Side-chain substitutions in a nanobody designed against FliE

The target was the flagellar hook-basal body complex protein FliE from Proteinivoraceae, possibly a single domain of it.

Target sequence: MIERIGANLNLTQRQGTTTNNKGFGYYLQNALKEVNRLEKEADNLTKKLAAGENVDLHDVMIATEKANIALQLTVQVRNKAVEAYNEIMRMQV

Starting nanobody, numbered sequentially rather than by an antibody scheme: QVQLQESGGGLVQAGGSLRLSCAASGSISSGYLLTWYRQAPGKQREWVATMLSDGSTFYASSVEGRFTLSRDNAKNTVYLQMNSLKPEDTAVYYCNLFQDFRDYWGQGTQVTVSS

The predicted pose of the binder on its target:
Amino acid sequence: MIERIGANLNLTQRQGTTTNNKGFGYYLQNALKEVNRLEKEADNLTKKLAAGENVDLHDVMIATEKANIALQLTVQVRNKAVEAYNEIMRMQV
Amino acid sequence: QVQLQESGGGLVQAGGSLRLSCAASGSISSGYLLTWYRQAPGKQREWVATMLSDGSTFYASSVEGRFTLSRDNAKNTVYLQMNSLKPEDTAVYYCNLFQDFRDYWGQGTQVTVSS
């Protein structure tokens, strides 16, 4: 059914044919939670660096890039869902 | 799932060169972050270099100009070319891959630079 978000995501939902407890919305919500967690981590490290606490600049860079990667992956999932929805709506014209 | 395998470590004299490899097996995302770290006995782990999926590279000041990242996408492998090696480069070198909300670690490869 709908799998964890990443390289193996499957967006083949069909009306009345799936029975899994974890629909596409569940995976999108989990991806958004992971993005939020990573963005909070990057923001926290950035604030510590700005306050002169013991945080290296490369740690901020790495945390920021992880958040960016996670966001880009989540956008790709959403875009695939929009493409599938548009294909269904086009068939009903 | 991704598994990482470092290789290419060994014993080398100061001024010499080694090329480390970090080979990834399994599914590689279009977006990733690959980082080399090193750890000498009794020291904290130290960041060495990072490559983004677009090929951009960043280096610690202690290795900049001597170490170079490169990749072979067909083999899912990132290389760390280490030139002008110094005894202080002696450490276990680890690669880390971040993709799909997860960090993956290799087992490490020993680099020993004799004076």

All structures and binding outcomes described here are computed predictions, with no measured affinities behind them.

Step 1. Tyr32→Trp, in CDR1, was predicted to leave the stability of the complex about the same. The tyrosine had only grazed target Ile69, and the larger indole ring did no more, suggesting that this position lay at the margin of the interface. The starting design remained the parent sequence.

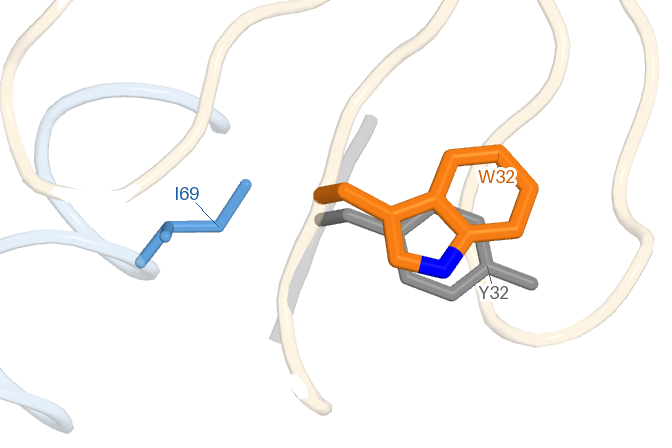
Tyr32→Trp near target Ile69, with the old side chain in gray, the new one in orange and target residues in blue. Dashes in these pictures mark polar contacts in a single prediction; the text counts only contacts that most of the models share.

Step 2. Thr50→Ile, in CDR2, was expected to hurt binding and was not kept. Threonine had made slight contact with target Met61 and Ile62, whereas the isoleucine variant could not be placed reliably on the target. A hydrophobic side chain might seem to suit these neighbors, but the added bulk or the loss of the hydroxyl may have been unfavorable.

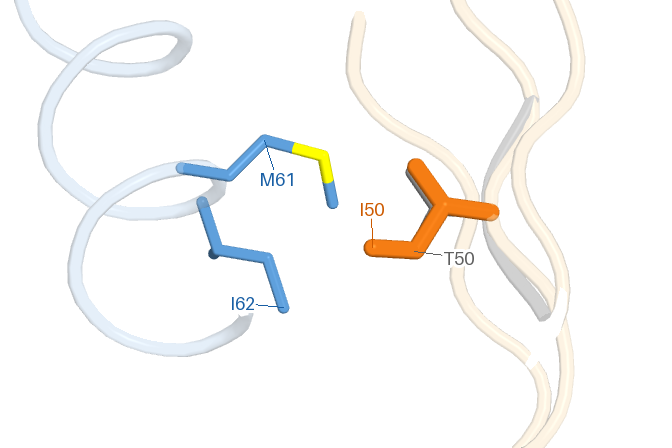
Thr50→Ile beside target Met61 and Ile62, with the variant overlaid on the parent pose.

Step 3. Phe101→Tyr, in CDR3, was predicted to stabilize the complex. Both rings rested against the helical target residues Ala31, Glu34, Ala70 and Leu73. Tyrosine also hydrogen-bonded to the side chain and backbone of target Thr74, and its own backbone bonded to target Arg37. The added hydroxyl probably reached polar partners while the ring preserved the existing fit. This variant became the parent sequence.

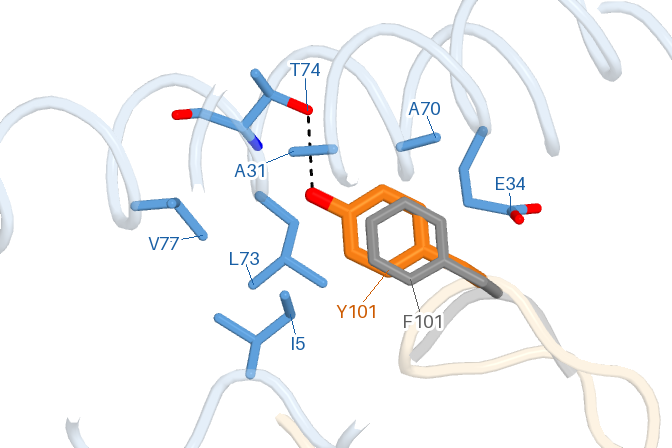
Phe101→Tyr among target Ala31, Glu34, Ala70, Leu73 and Thr74.

Step 4. For Asp103→Leu, in CDR3, the prediction was a strongly destabilized complex. Aspartate had formed a salt bridge with target Lys66, and with leucine no dependable binding arrangement emerged. Leucine is similar in shape but cannot pair with a positive charge, so the lost bridge was the likely cause. Asp103 was retained.

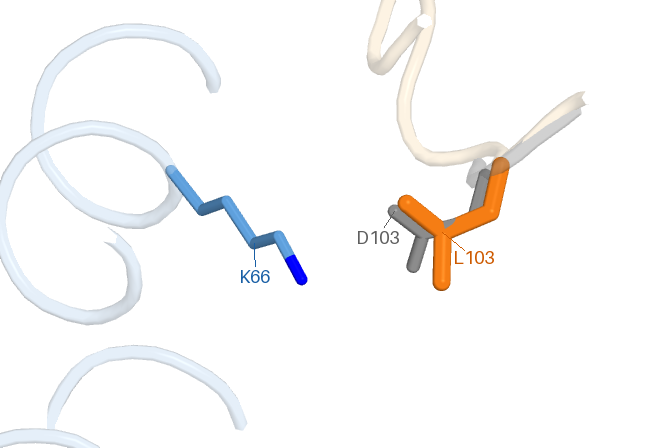
Asp103→Leu next to target Lys66.

Step 5. Asp100→Thr, also in CDR3, was expected neither to help nor to hurt. A salt bridge to Arg4, in a target loop, gave way to contact with target Leu73. Elsewhere, binder Thr50 settled against target Met61, while binder Leu33 lost contact with target Ile69. These changes may have balanced, or a bridge to a potentially mobile loop may have been worth little. The parent sequence was unchanged.

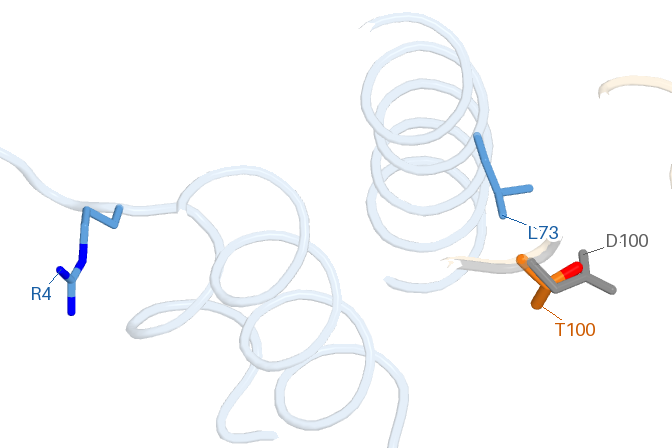
Asp100→Thr with target Arg4 and Leu73.

Step 6. Gln99→Asn, in CDR3, had little effect on predicted stability and was not adopted. Glutamine had brushed target Arg4, and the shorter amide made no persistent contact. Binder Thr50 and Leu52 gained contact with target Met61, the backbone of binder Ser53 hydrogen-bonded to target Glu65, and binder Leu33 parted from target Ile69. Position 99 itself appeared to contribute little.

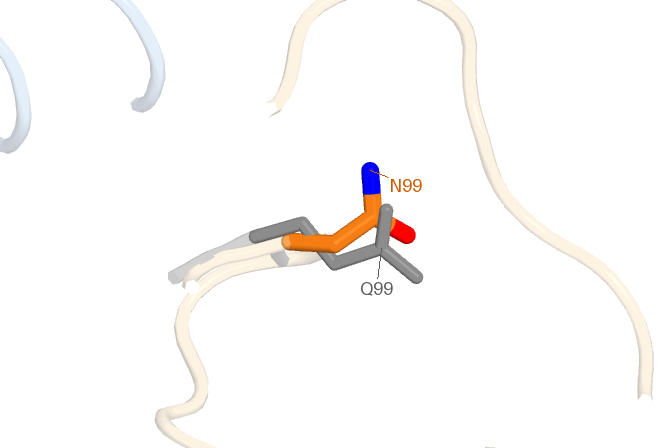
Gln99→Asn, with the old binder overlaid on the new pose and no target residue close enough to be drawn.

Step 7. Tyr101→Met was expected to hurt binding severely. Methionine still lay against target Ala31, Glu34, Ala70 and Leu73, but the hydrogen bonds to target Thr74 and Arg37 disappeared. Reaching the same neighbors was apparently not enough: a flexible chain probably replaced neither the broad, rigid face of the ring nor its hydroxyl. Tyr101 stayed in the parent sequence.

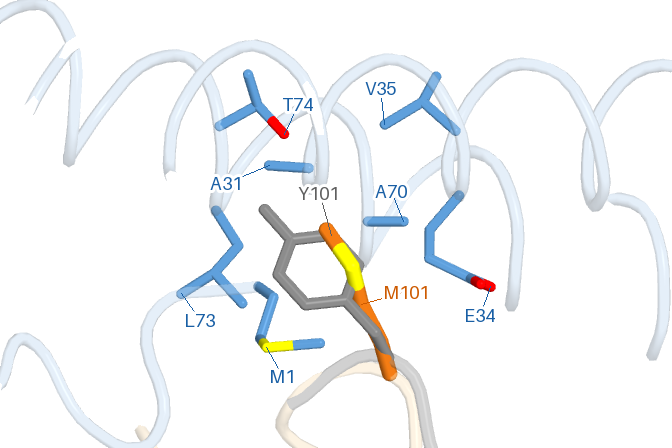
Tyr101→Met among target Ala31, Glu34, Ala70, Leu73 and Thr74.

Step 8. Tyr32→Trp + Phe58→Glu, in CDR1 and CDR2 respectively, was predicted to stabilize the complex, and both substitutions entered the parent sequence. Trp32 skimmed target Ile69 as tyrosine had, and Glu58 lay against target Met61 as phenylalanine had, so the contacts did not explain the gain. Trp32 alone had been neutral on an earlier parent, but Glu58 was never tested alone, and the benefit could be assigned only to the pair.

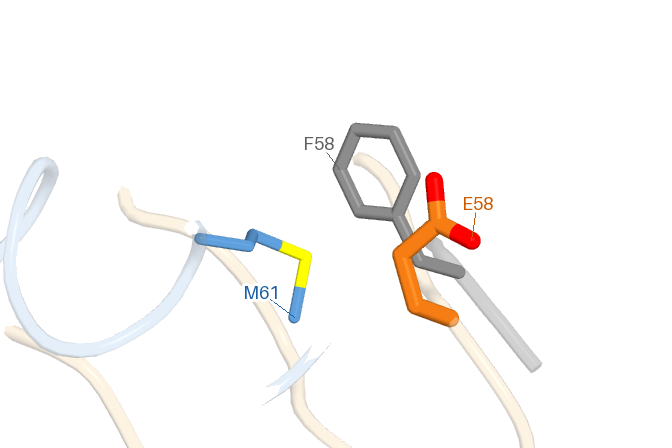
Phe58→Glu beside target Met61.

Step 9. A large destabilization of the complex was predicted for Thr35→Arg, in CDR1. Threonine had only just reached target Ile62. Arginine made fuller contact with it but brought a positive charge close to target Lys66. Binder Thr50 also gained contact with target Ile62, while binder Leu33 lost target Glu65. Repulsion from the lysine, perhaps with crowding, probably outweighed the added packing. Thr35 was retained.

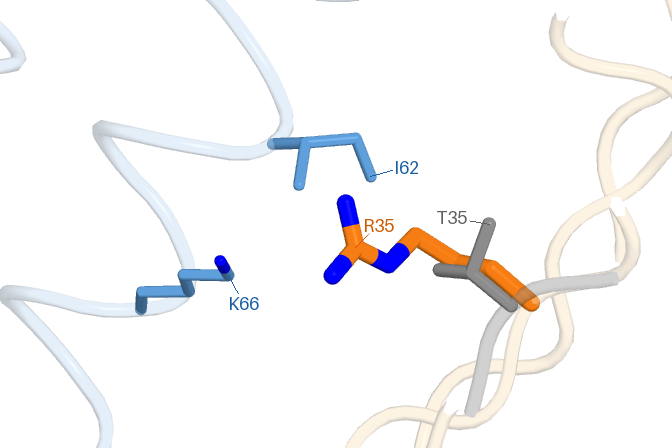
Thr35→Arg near target Ile62 and Lys66.

Step 10. Phe98→Asp, in CDR3, was expected to hurt binding greatly and was discarded. The phenyl ring had nestled against target Leu38, Lys66 and Ile69, and the aspartate variant had no well-defined position on the target. Although the lysine offered a possible charge partner, a short carboxylate was probably a poor substitute for a ring covering two aliphatic residues.

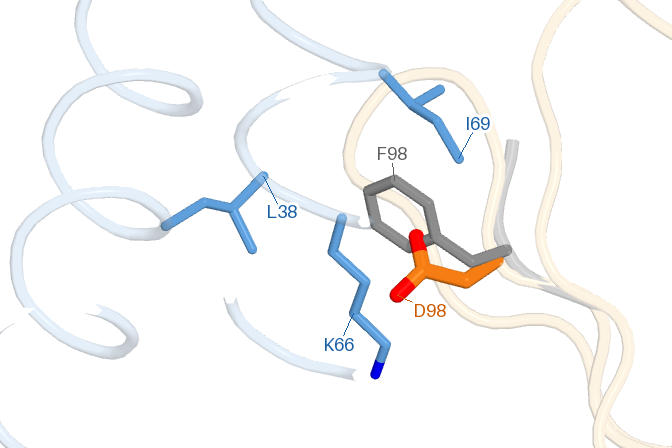
Phe98→Asp with target Leu38, Lys66 and Ile69, the variant overlaid on the parent pose.

Step 11. With Leu33→Ala, in CDR1, the complex was predicted to be about as stable as before. Leucine had leaned on target Glu65, whereas alanine made only glancing contact with target Ile69. That so much of the side chain could be removed suggested that its packing added little. The parent sequence kept Leu33.

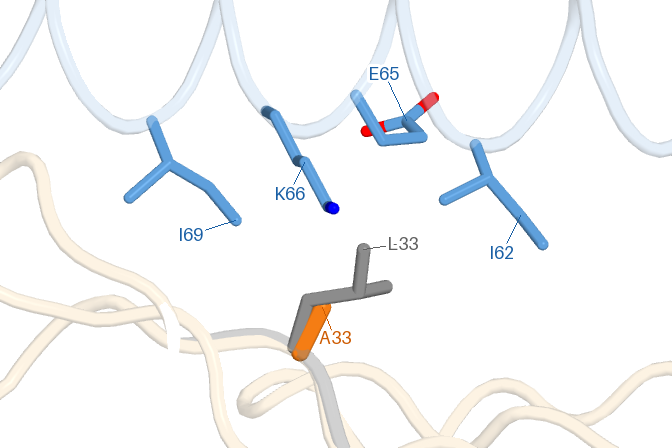
Leu33→Ala facing target Ile62, Glu65, Lys66 and Ile69.

Step 12. Tyr101→His was predicted to destabilize the complex markedly and was rejected. Histidine kept contact with target Glu34 and Ala70 but lost Ala31, Leu73 and the hydrogen bonds to Thr74. A ring capable of hydrogen bonding was thus insufficient in itself. The smaller, more polar imidazole probably could not both fill the site and reach the threonine.

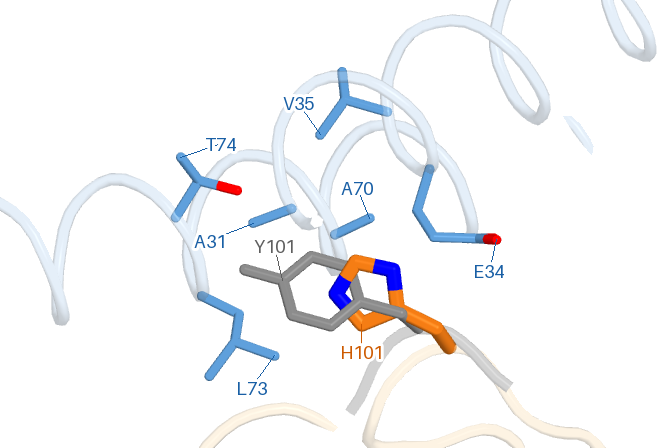
Tyr101→His among target Ala31, Glu34, Ala70, Leu73 and Thr74.

Step 13. Phe98→Asn was expected to hurt binding badly, and the parent sequence stood. In place of the ring's contacts with target Leu38, Lys66 and Ile69, there was no trustworthy model of the complex. Because asparagine is neutral, charge alone was unlikely to explain the earlier aspartate result. Loss of a large nonpolar surface fitted both.

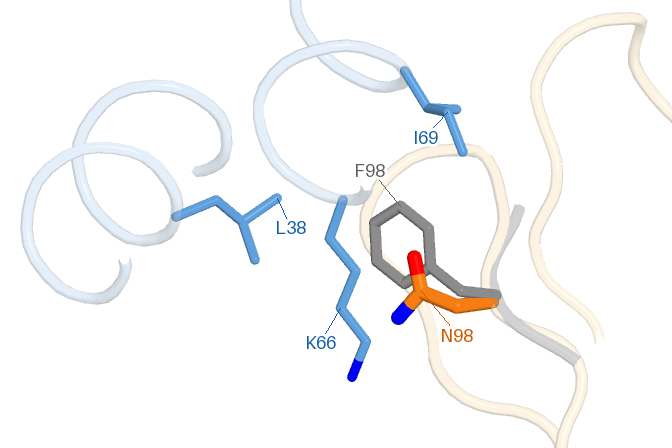
Phe98→Asn with target Leu38, Lys66 and Ile69, the variant overlaid on the parent pose.

Step 14. The prediction for Phe98→Glu was a much less stable complex. Glutamate reaches farther than aspartate and might have paired with target Lys66, yet the binding arrangement was again unresolved. Extra length apparently did not compensate for removing the ring from target Leu38 and Ile69. Phe98 was retained.

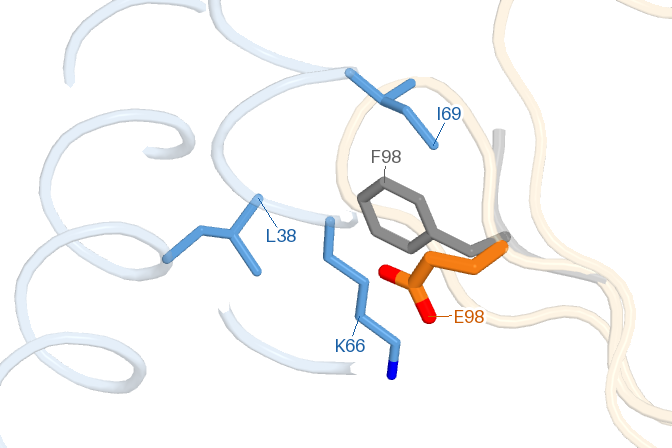
Phe98→Glu with target Leu38, Lys66 and Ile69, the variant overlaid on the parent pose.

Step 15. Thr50→Phe was predicted to destabilize the complex and was not carried forward. The ring pressed against target Met61 and Ile62, which threonine had scarcely reached. Framework Trp47 of the binder also gained contact with target Ile62, but binder Leu33 lost target Glu65. More contact at this spot was therefore no advantage. Together with the isoleucine result, this suggested that larger hydrophobic side chains disturbed the surrounding fit, or that the threonine hydroxyl mattered.

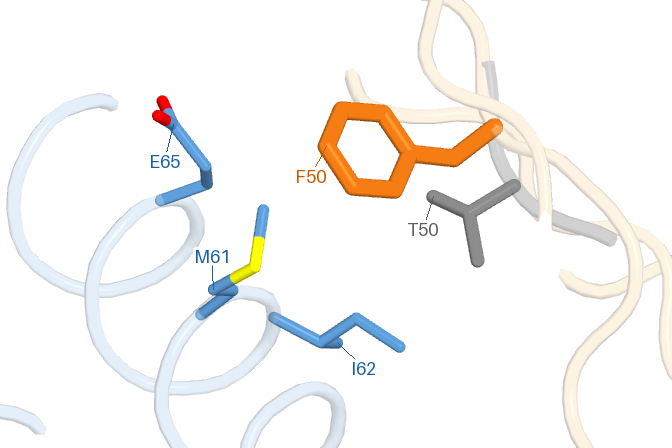
Thr50→Phe beside target Met61, Ile62 and Glu65.

Step 16. Arg102→Gln, in CDR3, was expected to help binding, and the variant became the parent sequence. Neither side chain held a lasting contact with the target, so direct interactions did not account for the result. Removing a positive charge from a loop that bound near target Arg4, Arg37 and Lys66 might have eased longer-range repulsion, but this remained conjecture.

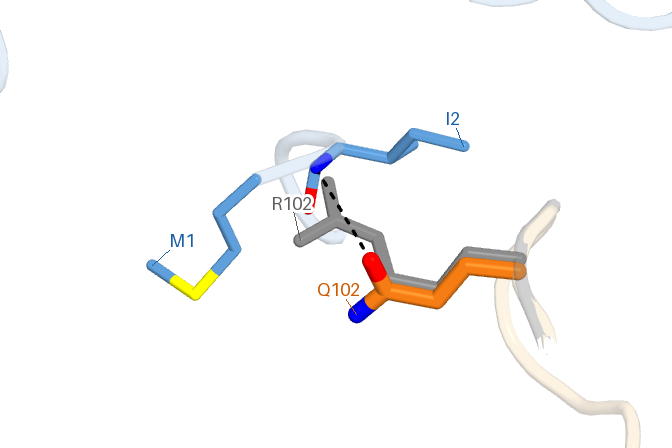
Arg102→Gln near target Met1 and Ile2.

Step 17. Tyr101→Val was predicted to destabilize the complex substantially. Tyrosine had spanned target Ala31, Glu34, Ala70 and Leu73 and hydrogen-bonded to Thr74 and Arg37, whereas the valine variant could not be positioned with any certainty. A short, branched side chain presumably left much of the site empty and offered Thr74 no partner. Tyr101 was retained.

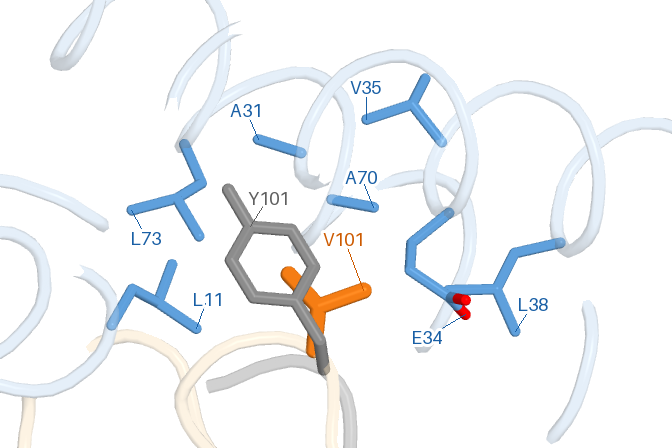
Tyr101→Val among target Ala31, Glu34, Leu38, Ala70 and Leu73.

Step 18. Ser27→Tyr + Phe98→Asp, in CDR1 and CDR3 respectively, was expected to hurt binding severely, and neither substitution was kept. Ser27 had lightly touched Asn8 in a target loop, and Phe98 had covered target Leu38, Lys66 and Ile69. The double variant yielded no reliable complex. Asp98 alone had been similarly damaging in step 10 and was probably sufficient to explain this. Tyr27 did not rescue it, and its own effect was unknown.

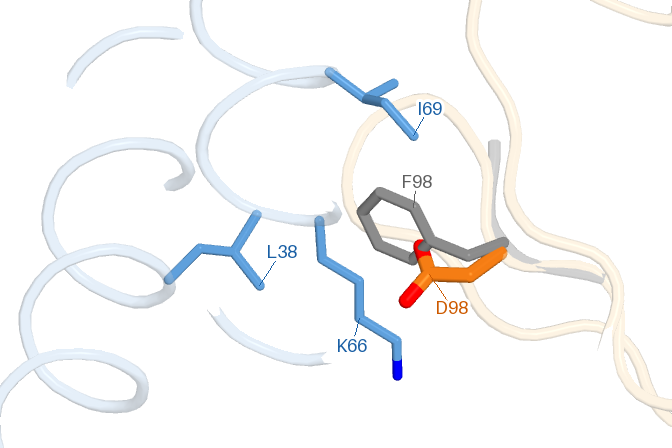
Phe98→Asp with target Leu38, Lys66 and Ile69, the double variant overlaid on the parent pose.

The best design overall was the parent sequence established in step 16, carrying Tyr32→Trp + Phe58→Glu + Phe101→Tyr + Arg102→Gln. It was predicted to form a far more stable complex than the starting design, although confidence in its modelled interface was only moderate.

Final sequence: QVQLQESGGGLVQAGGSLRLSCAASGSISSGWLLTWYRQAPGKQREWVATMLSDGSTEYASSVEGRFTLSRDNAKNTVYLQMNSLKPEDTAVYYCNLFQDYQDYWGQGTQVTVSS

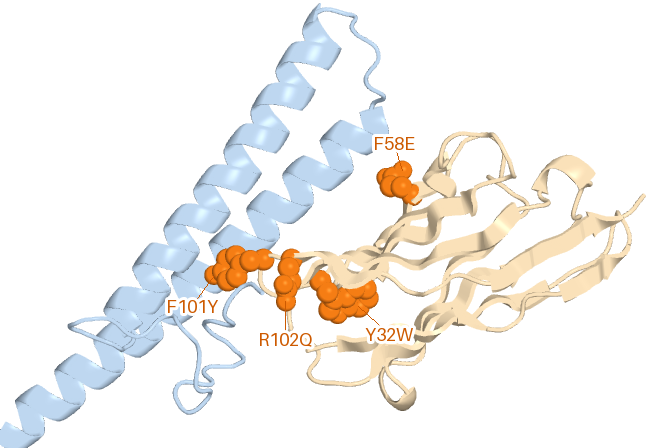
The whole final complex, with the target in pale blue, the binder in pale orange and the side chains that differ from the start as orange spheres.

The predictions favored a binder anchored by CDR3 on the helical surface of FliE. Binder position 101 was best served by tyrosine, whose ring lay against target Ala31, Glu34, Ala70 and Leu73 with its hydroxyl within reach of Thr74. Phenylalanine was less favorable, and methionine, histidine and valine were far less so. Position 98 appeared to need a large nonpolar side chain such as phenylalanine over target Leu38, Ile69 and the aliphatic stem of Lys66, although only polar replacements were tried. At position 103, aspartate paired with target Lys66 was strongly preferred to leucine.

Around these anchors, binder Trp47, Leu52 and Glu58 met target His58, Glu65 and Met61, respectively, though none was varied alone. The predictions favored small, neutral threonines at binder positions 35 and 50, glutamine over arginine at 102, and Trp32 with Glu58 as a pair. Positions 33, 99 and 100 tolerated the substitutions tried. The changes they disfavored were replacing either CDR3 aromatic anchor with a smaller or non-aromatic side chain, removing the acid that paired with target Lys66, placing a positive charge beside that lysine, and adding hydrophobic bulk at position 50.